# Exploring a minibinder for NapD, one side chain at a time

The target is the chaperone NapD from Halomonadaceae.

Target sequence: MNDNNIHISSLLVQLQPERIETISERCLAFDQAEIHATDPCGKMILVLETPGQQEILEFIDWLQSEKGVLSVSLVYHHVESAQELEQEIDAGEPASDIPTVQIMEAT

Starting binder sequence: SPPPFRMRRTFYDKNGNIELTVTIEAKGDETPIVLREAVQYLLENSKSPKAIGFMALMTKLYERRARQ

Here is the predicted structure of the unmutated complex.
């Protein structure tokens, strides 16, 4: 029996820009994969939601074999139970109703 | 209504110096849009693979929670 865990992983993919459309279509054929963001210069961030780690490894192996895919990096791998999905995400009250996003680079 | 999302995370370069700090405070229906825009920005600017992957993961976890 699976123990009701869900594996959520993020993959950073570098590929030839001309392959983005084809590779995107092939990734979406996997129900367990979502294309989270794509950069026209040939970068793609995927998020996988799988029943186990083996499915992540098989997906990576396949994707690395595709023509025009230069690299596939597993960046984060998180295992979560169904009960943990009911937990609140770290929540704070913002100072205003206006969303704030700050990305601050070192000078 | 969806829960508010708040995070602050610092990412470091290979020398241990601060590379970037991501601070996000969002609530309501705009939260998923804000999170995905932050990931897109990090991706296009080729900043810290760890920051990109972490933010994408956090976005997915938030979206899953919001659907339950």
């Amino acid at each position: 029996m699976n123990d009701n865990n869900i594996h959520i992983s993020s993959l950073l993919v570098q590929l030839q820009p001309e392959r983005i459309e084809t590779i995107s279509e092939r990734c979406l054929a996997f129900d367990q994969a979502e294309i989270h963001a794509t950069d026209p210069c040939g970068k793609m961030i995927l998020v996988l939601e799988t029943p186990g780690q083996q499915e992540i490894l098989e997906f990576i192996d396949w994707l690395q074999s595709e023509k025009g895919v230069l690299s596939v990096s597993l960046v984060y791998h998180h295992v979560e139970s169904a009960q943990e999905l009911e937990q609140e995400i770290d929540a704070g009250e913002p100072a205003s109703d206006i969303p704030t996003v700050q990305i601050m680079e070192a000078t | 209504s969806p829960p508010p999302f708040r995070m602050r995370r610092t990412f470091y370069d290979k020398n241990g110096n601060i590379e970037l700090t991501v601070t996000i405070e969002a609530k309501g229906d705009e939260t998923p849009i804000v999170l995905r825009e932050a990931v897109q920005y990090l991706l296009e600017n080729s900043k810290s693979p760890k920051a990109i992957g972490f933010m994408a993961l956090m976005t997915k976890l938030y979206e899953r929670r919001a659907r339950q």

Every structure and binding outcome described here comes from computational prediction rather than measurement.

## Q to Y at position 40

What happens to binding if we go with Q to Y at position 40? It is predicted to weaken. In the binder's first helix, Q40 hydrogen-bonds to the backbone of target T38. Tyrosine gives up that bond to lie against target A37, and binder K27 also loses its salt bridge to target D97. The ring's packing apparently cannot make up for these polar contacts.

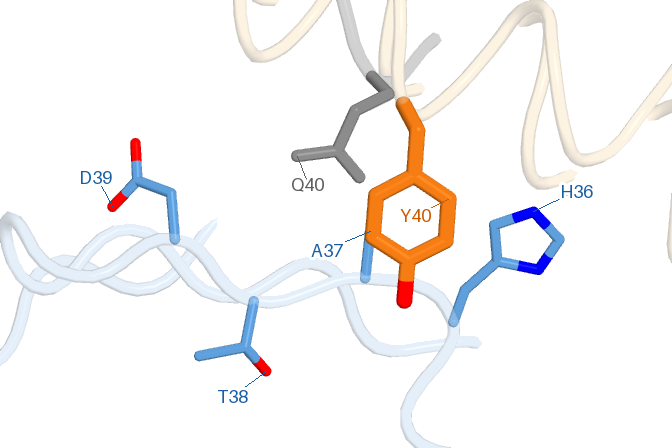
Q to Y at position 40, with the old side chain gray, the new one orange, and target H36, A37, T38 and D39 blue. The close-ups each come from a single predicted structure, whose polar contacts are dashed; the text follows the consensus of the predictions, so the two can differ.

## T to H at position 59

Is binding impaired by T to H at position 59? Yes, according to the prediction. T59, in the second helix, rests against target H36. Histidine keeps that contact and adds a hydrogen bond, but binder R36 loses its hold on target H36 and E34, and binder A56 parts from target I45. The larger side chain may gain its bond at its neighbours' expense.

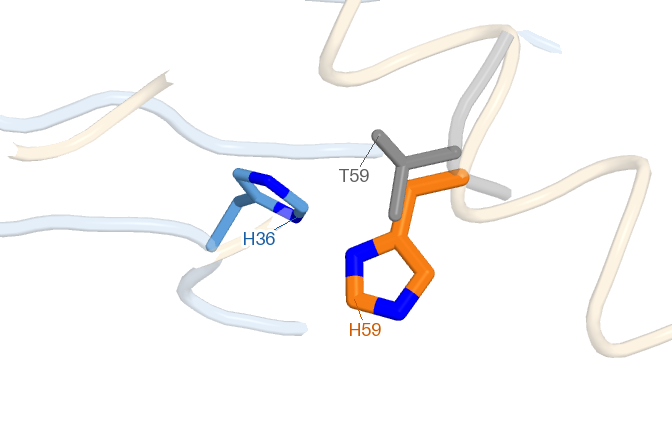
T to H at position 59, beside target H36.

## A to F at position 56

What is the expected outcome of A to F at position 56? Probably much weaker binding. The small methyl group of A56 fits against target H36 and I45. With phenylalanine, the binder cannot be placed reliably, so its new contacts are unknown. A plausible reading is that the ring has no room.

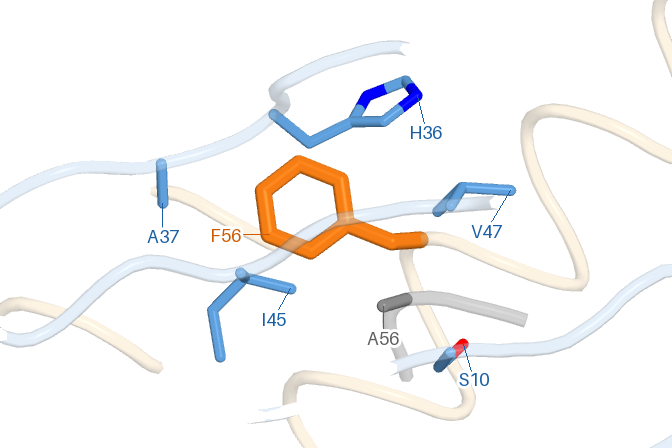
A to F at position 56, with target S10, H36, A37, I45 and V47.

## T to I at position 23

In what direction, if any, does T to I at position 23 move predicted binding? Upward, and this candidate replaces the starting design as the running best. T23, in the second strand, pairs backbone to backbone with target Q102. Isoleucine preserves the pairing and also reaches target M104, as binder T21 now does with its side chain. Isoleucine's branched shape suits a strand, and its nonpolar surface likely makes a better partner for methionine.

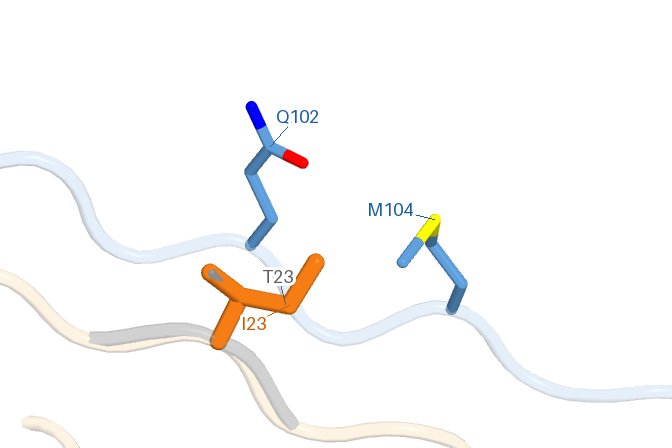
T to I at position 23, with target Q102 and M104.

## P to E at position 49

What happens if we go with P to E at position 49? Predicted binding improves greatly, and the change joins I23 in the running best. Both residues touch target L12 from the start of the second helix. Elsewhere, binder Q40, K60 and R64 gain packing against target A37, E34 and I6 respectively, while binder A56 leaves target H36. The local contact does not explain the gain; perhaps replacing rigid proline lets the helix settle more favorably.

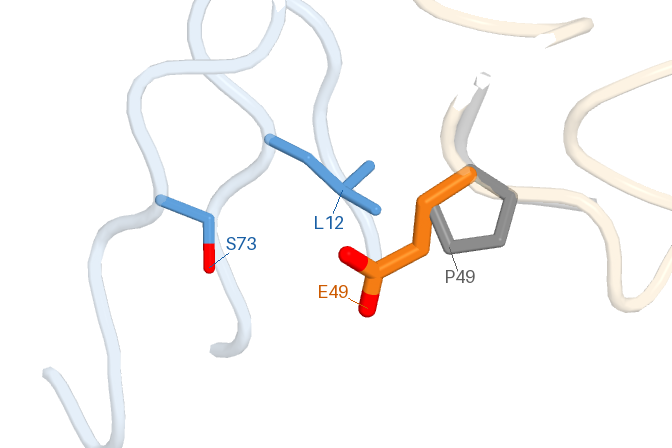
P to E at position 49, near target L12 and S73.

## R to E at position 65

Does R to E at position 65 impair binding? No, it is predicted to be preserved, and the running best stays as it is. R65, late in the second helix, only grazes target E84 and Q87, whereas glutamate rests against target I89. Tolerating a charge reversal suggests that charge matters little here.

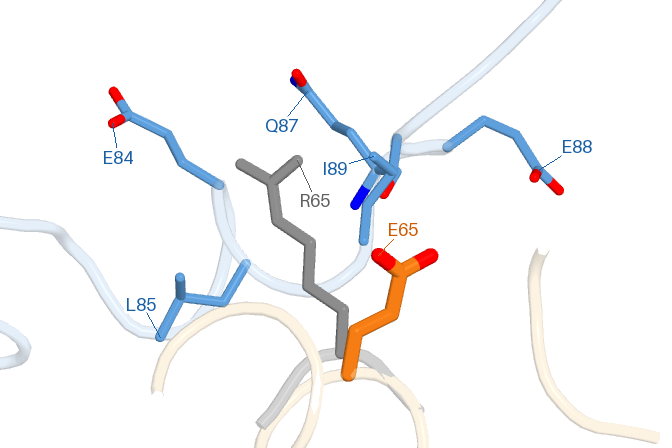
R to E at position 65, with target E84, L85, Q87, E88 and I89.

## L to E at position 20

What should we expect from L to E at position 20? Probably unchanged binding, so leucine stays. L20, in the second strand, lies against target E105. Glutamate touches target I103 instead and brings its negative charge close to that of E105. New contacts elsewhere, including binder I18 with target A106, may offset any repulsion.

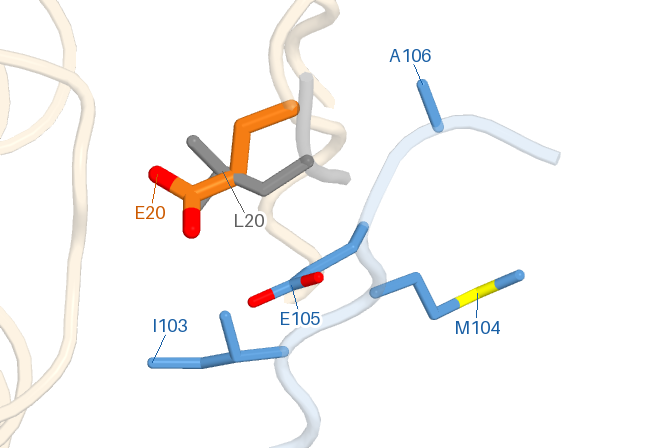
L to E at position 20, alongside target I103 through A106.

## Y to L at position 41

Which way, if any, does Y to L at position 41 move binding? In the prediction it stays about level, and tyrosine is retained. Both side chains reach from the first helix to target I103, suggesting that this hydrophobic contact does not need an aromatic ring.

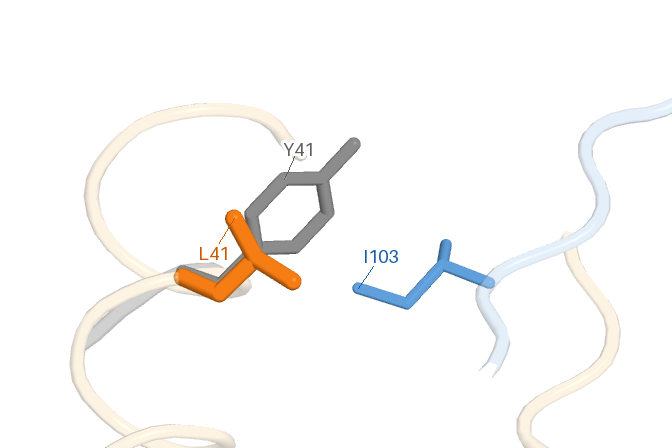
Y to L at position 41, next to target I103.

## K to T at position 27

What happens to binding with K to T at position 27? Very little is predicted to happen, so lysine remains. From a binder loop, K27 leans on target P94 and forms a salt bridge with target D97. The shorter threonine merely brushes target S96, D97 and P99. Salt bridges open to water often contribute little, which may be the case here.

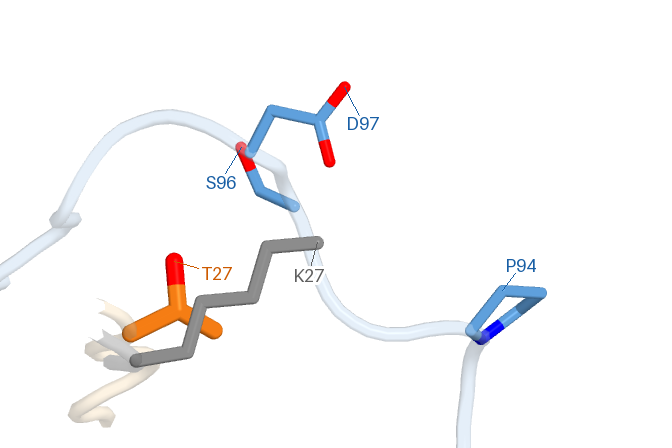
K to T at position 27, with target P94, S96 and D97.

## I to M at position 23

Is binding hurt by I to M at position 23? No, modelled binding holds steady, and the running best keeps isoleucine. Methionine makes the same backbone bond to target Q102 and also nestles against target M104. This supports the idea that the advantage over threonine comes from nonpolar contact, which either shape can supply.

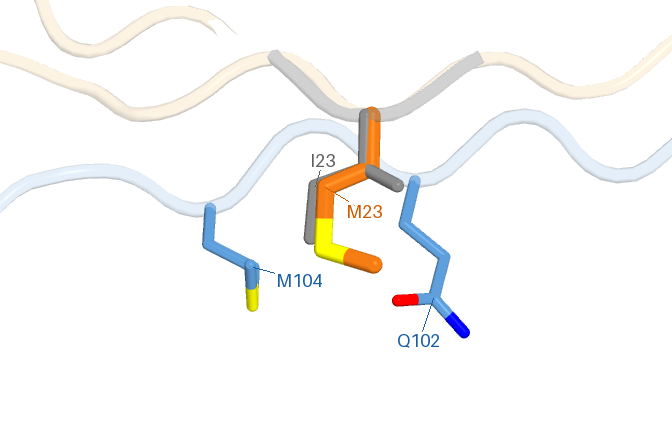
I to M at position 23, with target Q102 and M104.

## S to N at position 46

What is the expected result of S to N at position 46? Probably a large drop in binding. In the running best, this loop serine only skims target K43 and E105. Asparagine hydrogen-bonds to K43, and binder K47 gains a salt bridge to target E105. However, binder Q40, A56 and K60 lose packing against target A37, I45 and E34 respectively. Accommodating the larger residue may disturb how both helices sit.

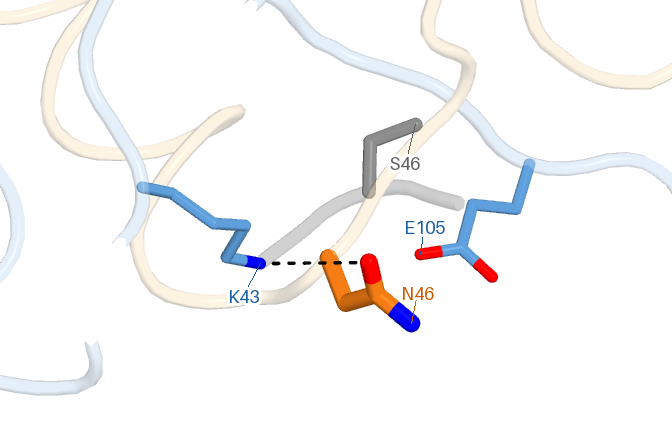
S to N at position 46, near target K43 and E105.

## I to V at position 24

In what direction does I to V at position 24 shift predicted binding? Neither up nor down to speak of, so isoleucine stays. Valine is one carbon smaller but has similar strand-friendly branching, and it keeps isoleucine's contact with target V101. The extra carbon seems dispensable.

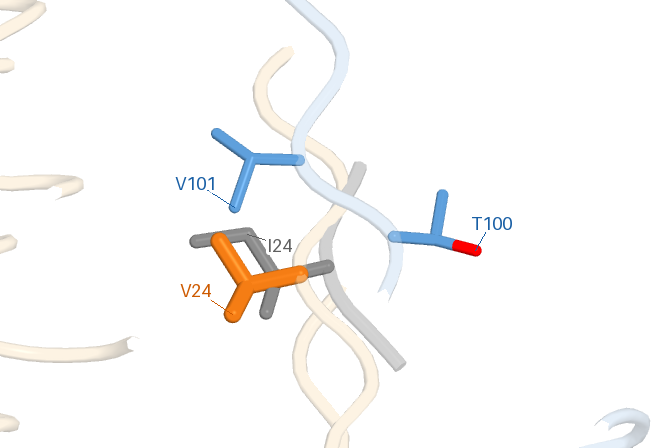
I to V at position 24, with target T100 and V101.

## Y to F at position 41

What if we go with Y to F at position 41? Computed binding is roughly unchanged, and the change is not carried forward. Phenylalanine meets target I103 as tyrosine does, without the hydroxyl group. Together with the leucine candidate, this suggests that a sizeable hydrophobic side chain is enough.

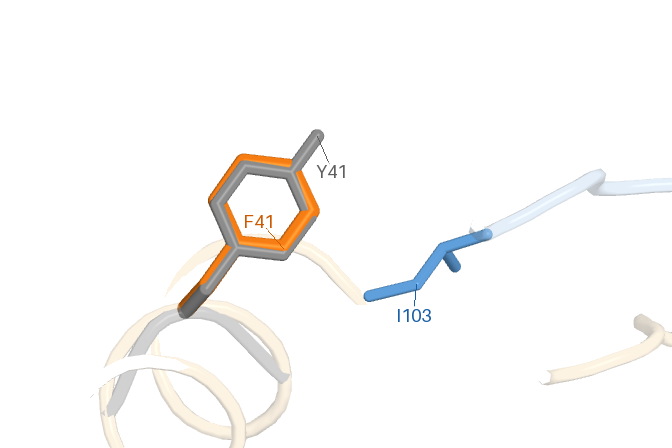
Y to F at position 41, next to target I103.

## K to H at position 60

Is binding impaired by K to H at position 60? Yes, it is predicted to suffer. From the second helix, K60 lays its carbon chain against target I8 and V47 and forms salt bridges with target E34 and E49. Histidine keeps the nonpolar contacts but offers those glutamates only hydrogen bonds, and binder R64 loses its salt bridge to target E80. Shorter and mostly neutral, histidine is probably a poorer match for this acidic patch.

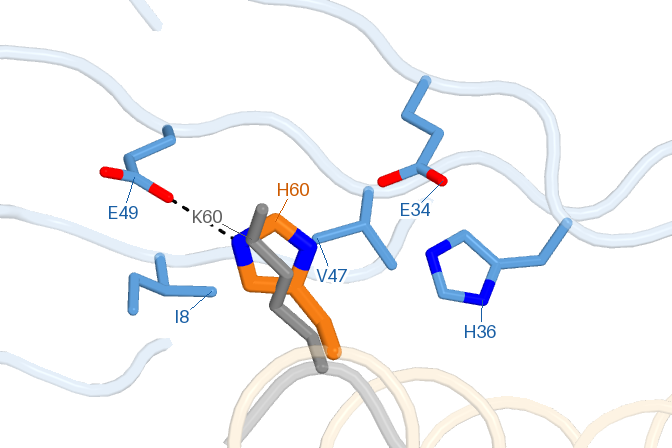
K to H at position 60, among target I8, E34, H36, V47 and E49.

## I to P at position 24

What outcome is expected from I to P at position 24? Probably sharply diminished binding. Where isoleucine sits against target V101, proline finds no lasting contact, and the binder shifts on the target. Proline restricts the backbone and lacks an amide hydrogen, so it likely distorts the strand that pairs with the target in a way that valine does not.

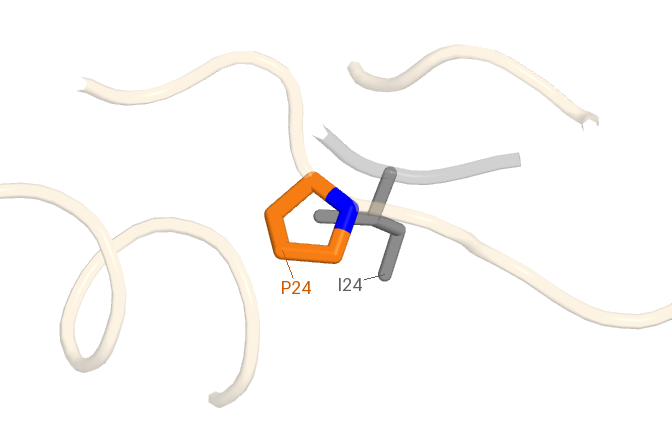
I to P at position 24, with the old binder superimposed on the new pose.

## I to F at position 52

Which way does I to F at position 52 move predicted binding? Steeply downward. I52, in the second helix, contacts target I45. Phenylalanine touches target L12 as well, but binder A56 trades its contact with target I45 for one with target H36. The bulky ring may nudge the helix out of a close fit.

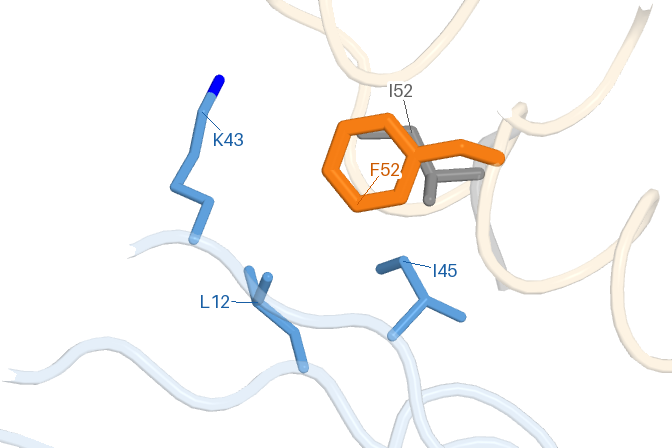
I to F at position 52, with target L12, K43 and I45.

## A to G at position 56

What happens to binding if we go with A to G at position 56? It gets weaker in the model, so alanine stays. A56 rests on target I45, whereas glycine makes only glancing contact with target H36 and V47. Binder L43 also loses touch with I45. Removing the methyl group probably leaves a gap, and glycine tends to destabilize helices.

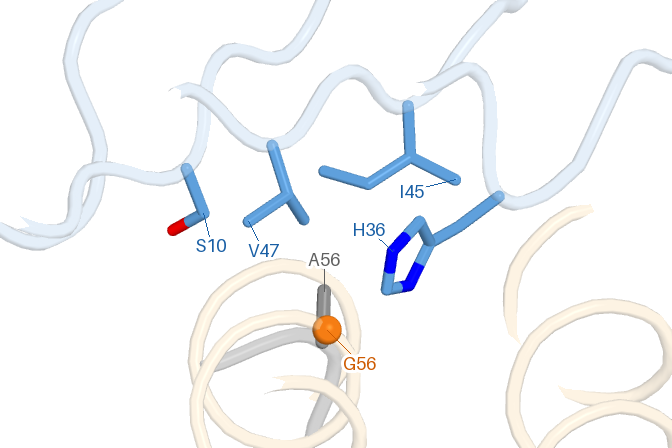
A to G at position 56, with target S10, H36, I45 and V47.

## What NapD wants from a binder

The best design overall carries T to I at position 23 and P to E at position 49. It is predicted to bind far better than the starting design, with a confidently modelled interface.

Final binder sequence: SPPPFRMRRTFYDKNGNIELTVIIEAKGDETPIVLREAVQYLLENSKSEKAIGFMALMTKLYERRARQ

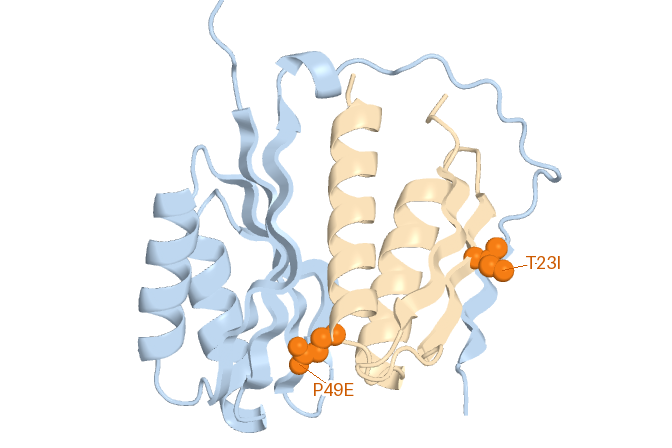
The final complex, with the target pale blue, the binder pale orange, and the side chains changed from the start as orange spheres.

The predictions favor a binder strand, spanning positions 19 to 25, that pairs with the backbone of target T100 to A106. It does best with nonpolar isoleucine or methionine at 23, facing target M104, and with isoleucine or valine rather than proline at 24.

Along the helices, they favor a close fit around target I45 and H36: leucine at binder position 43, isoleucine at 52, alanine at 56 and threonine at 59, with a small serine in the connecting loop at 46. Glutamate is strongly preferred to proline at 49, and a long, positive lysine at 60 suits target E34 and E49. Binder positions 20, 27 and 65 tolerate the changes tried, and 41 accepts tyrosine, phenylalanine or leucine.

The predictions argue against extra bulk at 46, 52, 56 or 59, against glycine at 56, and against giving up the charge at 60. In this closely fitted region, a new contact appears to be worth less than the packing it disrupts.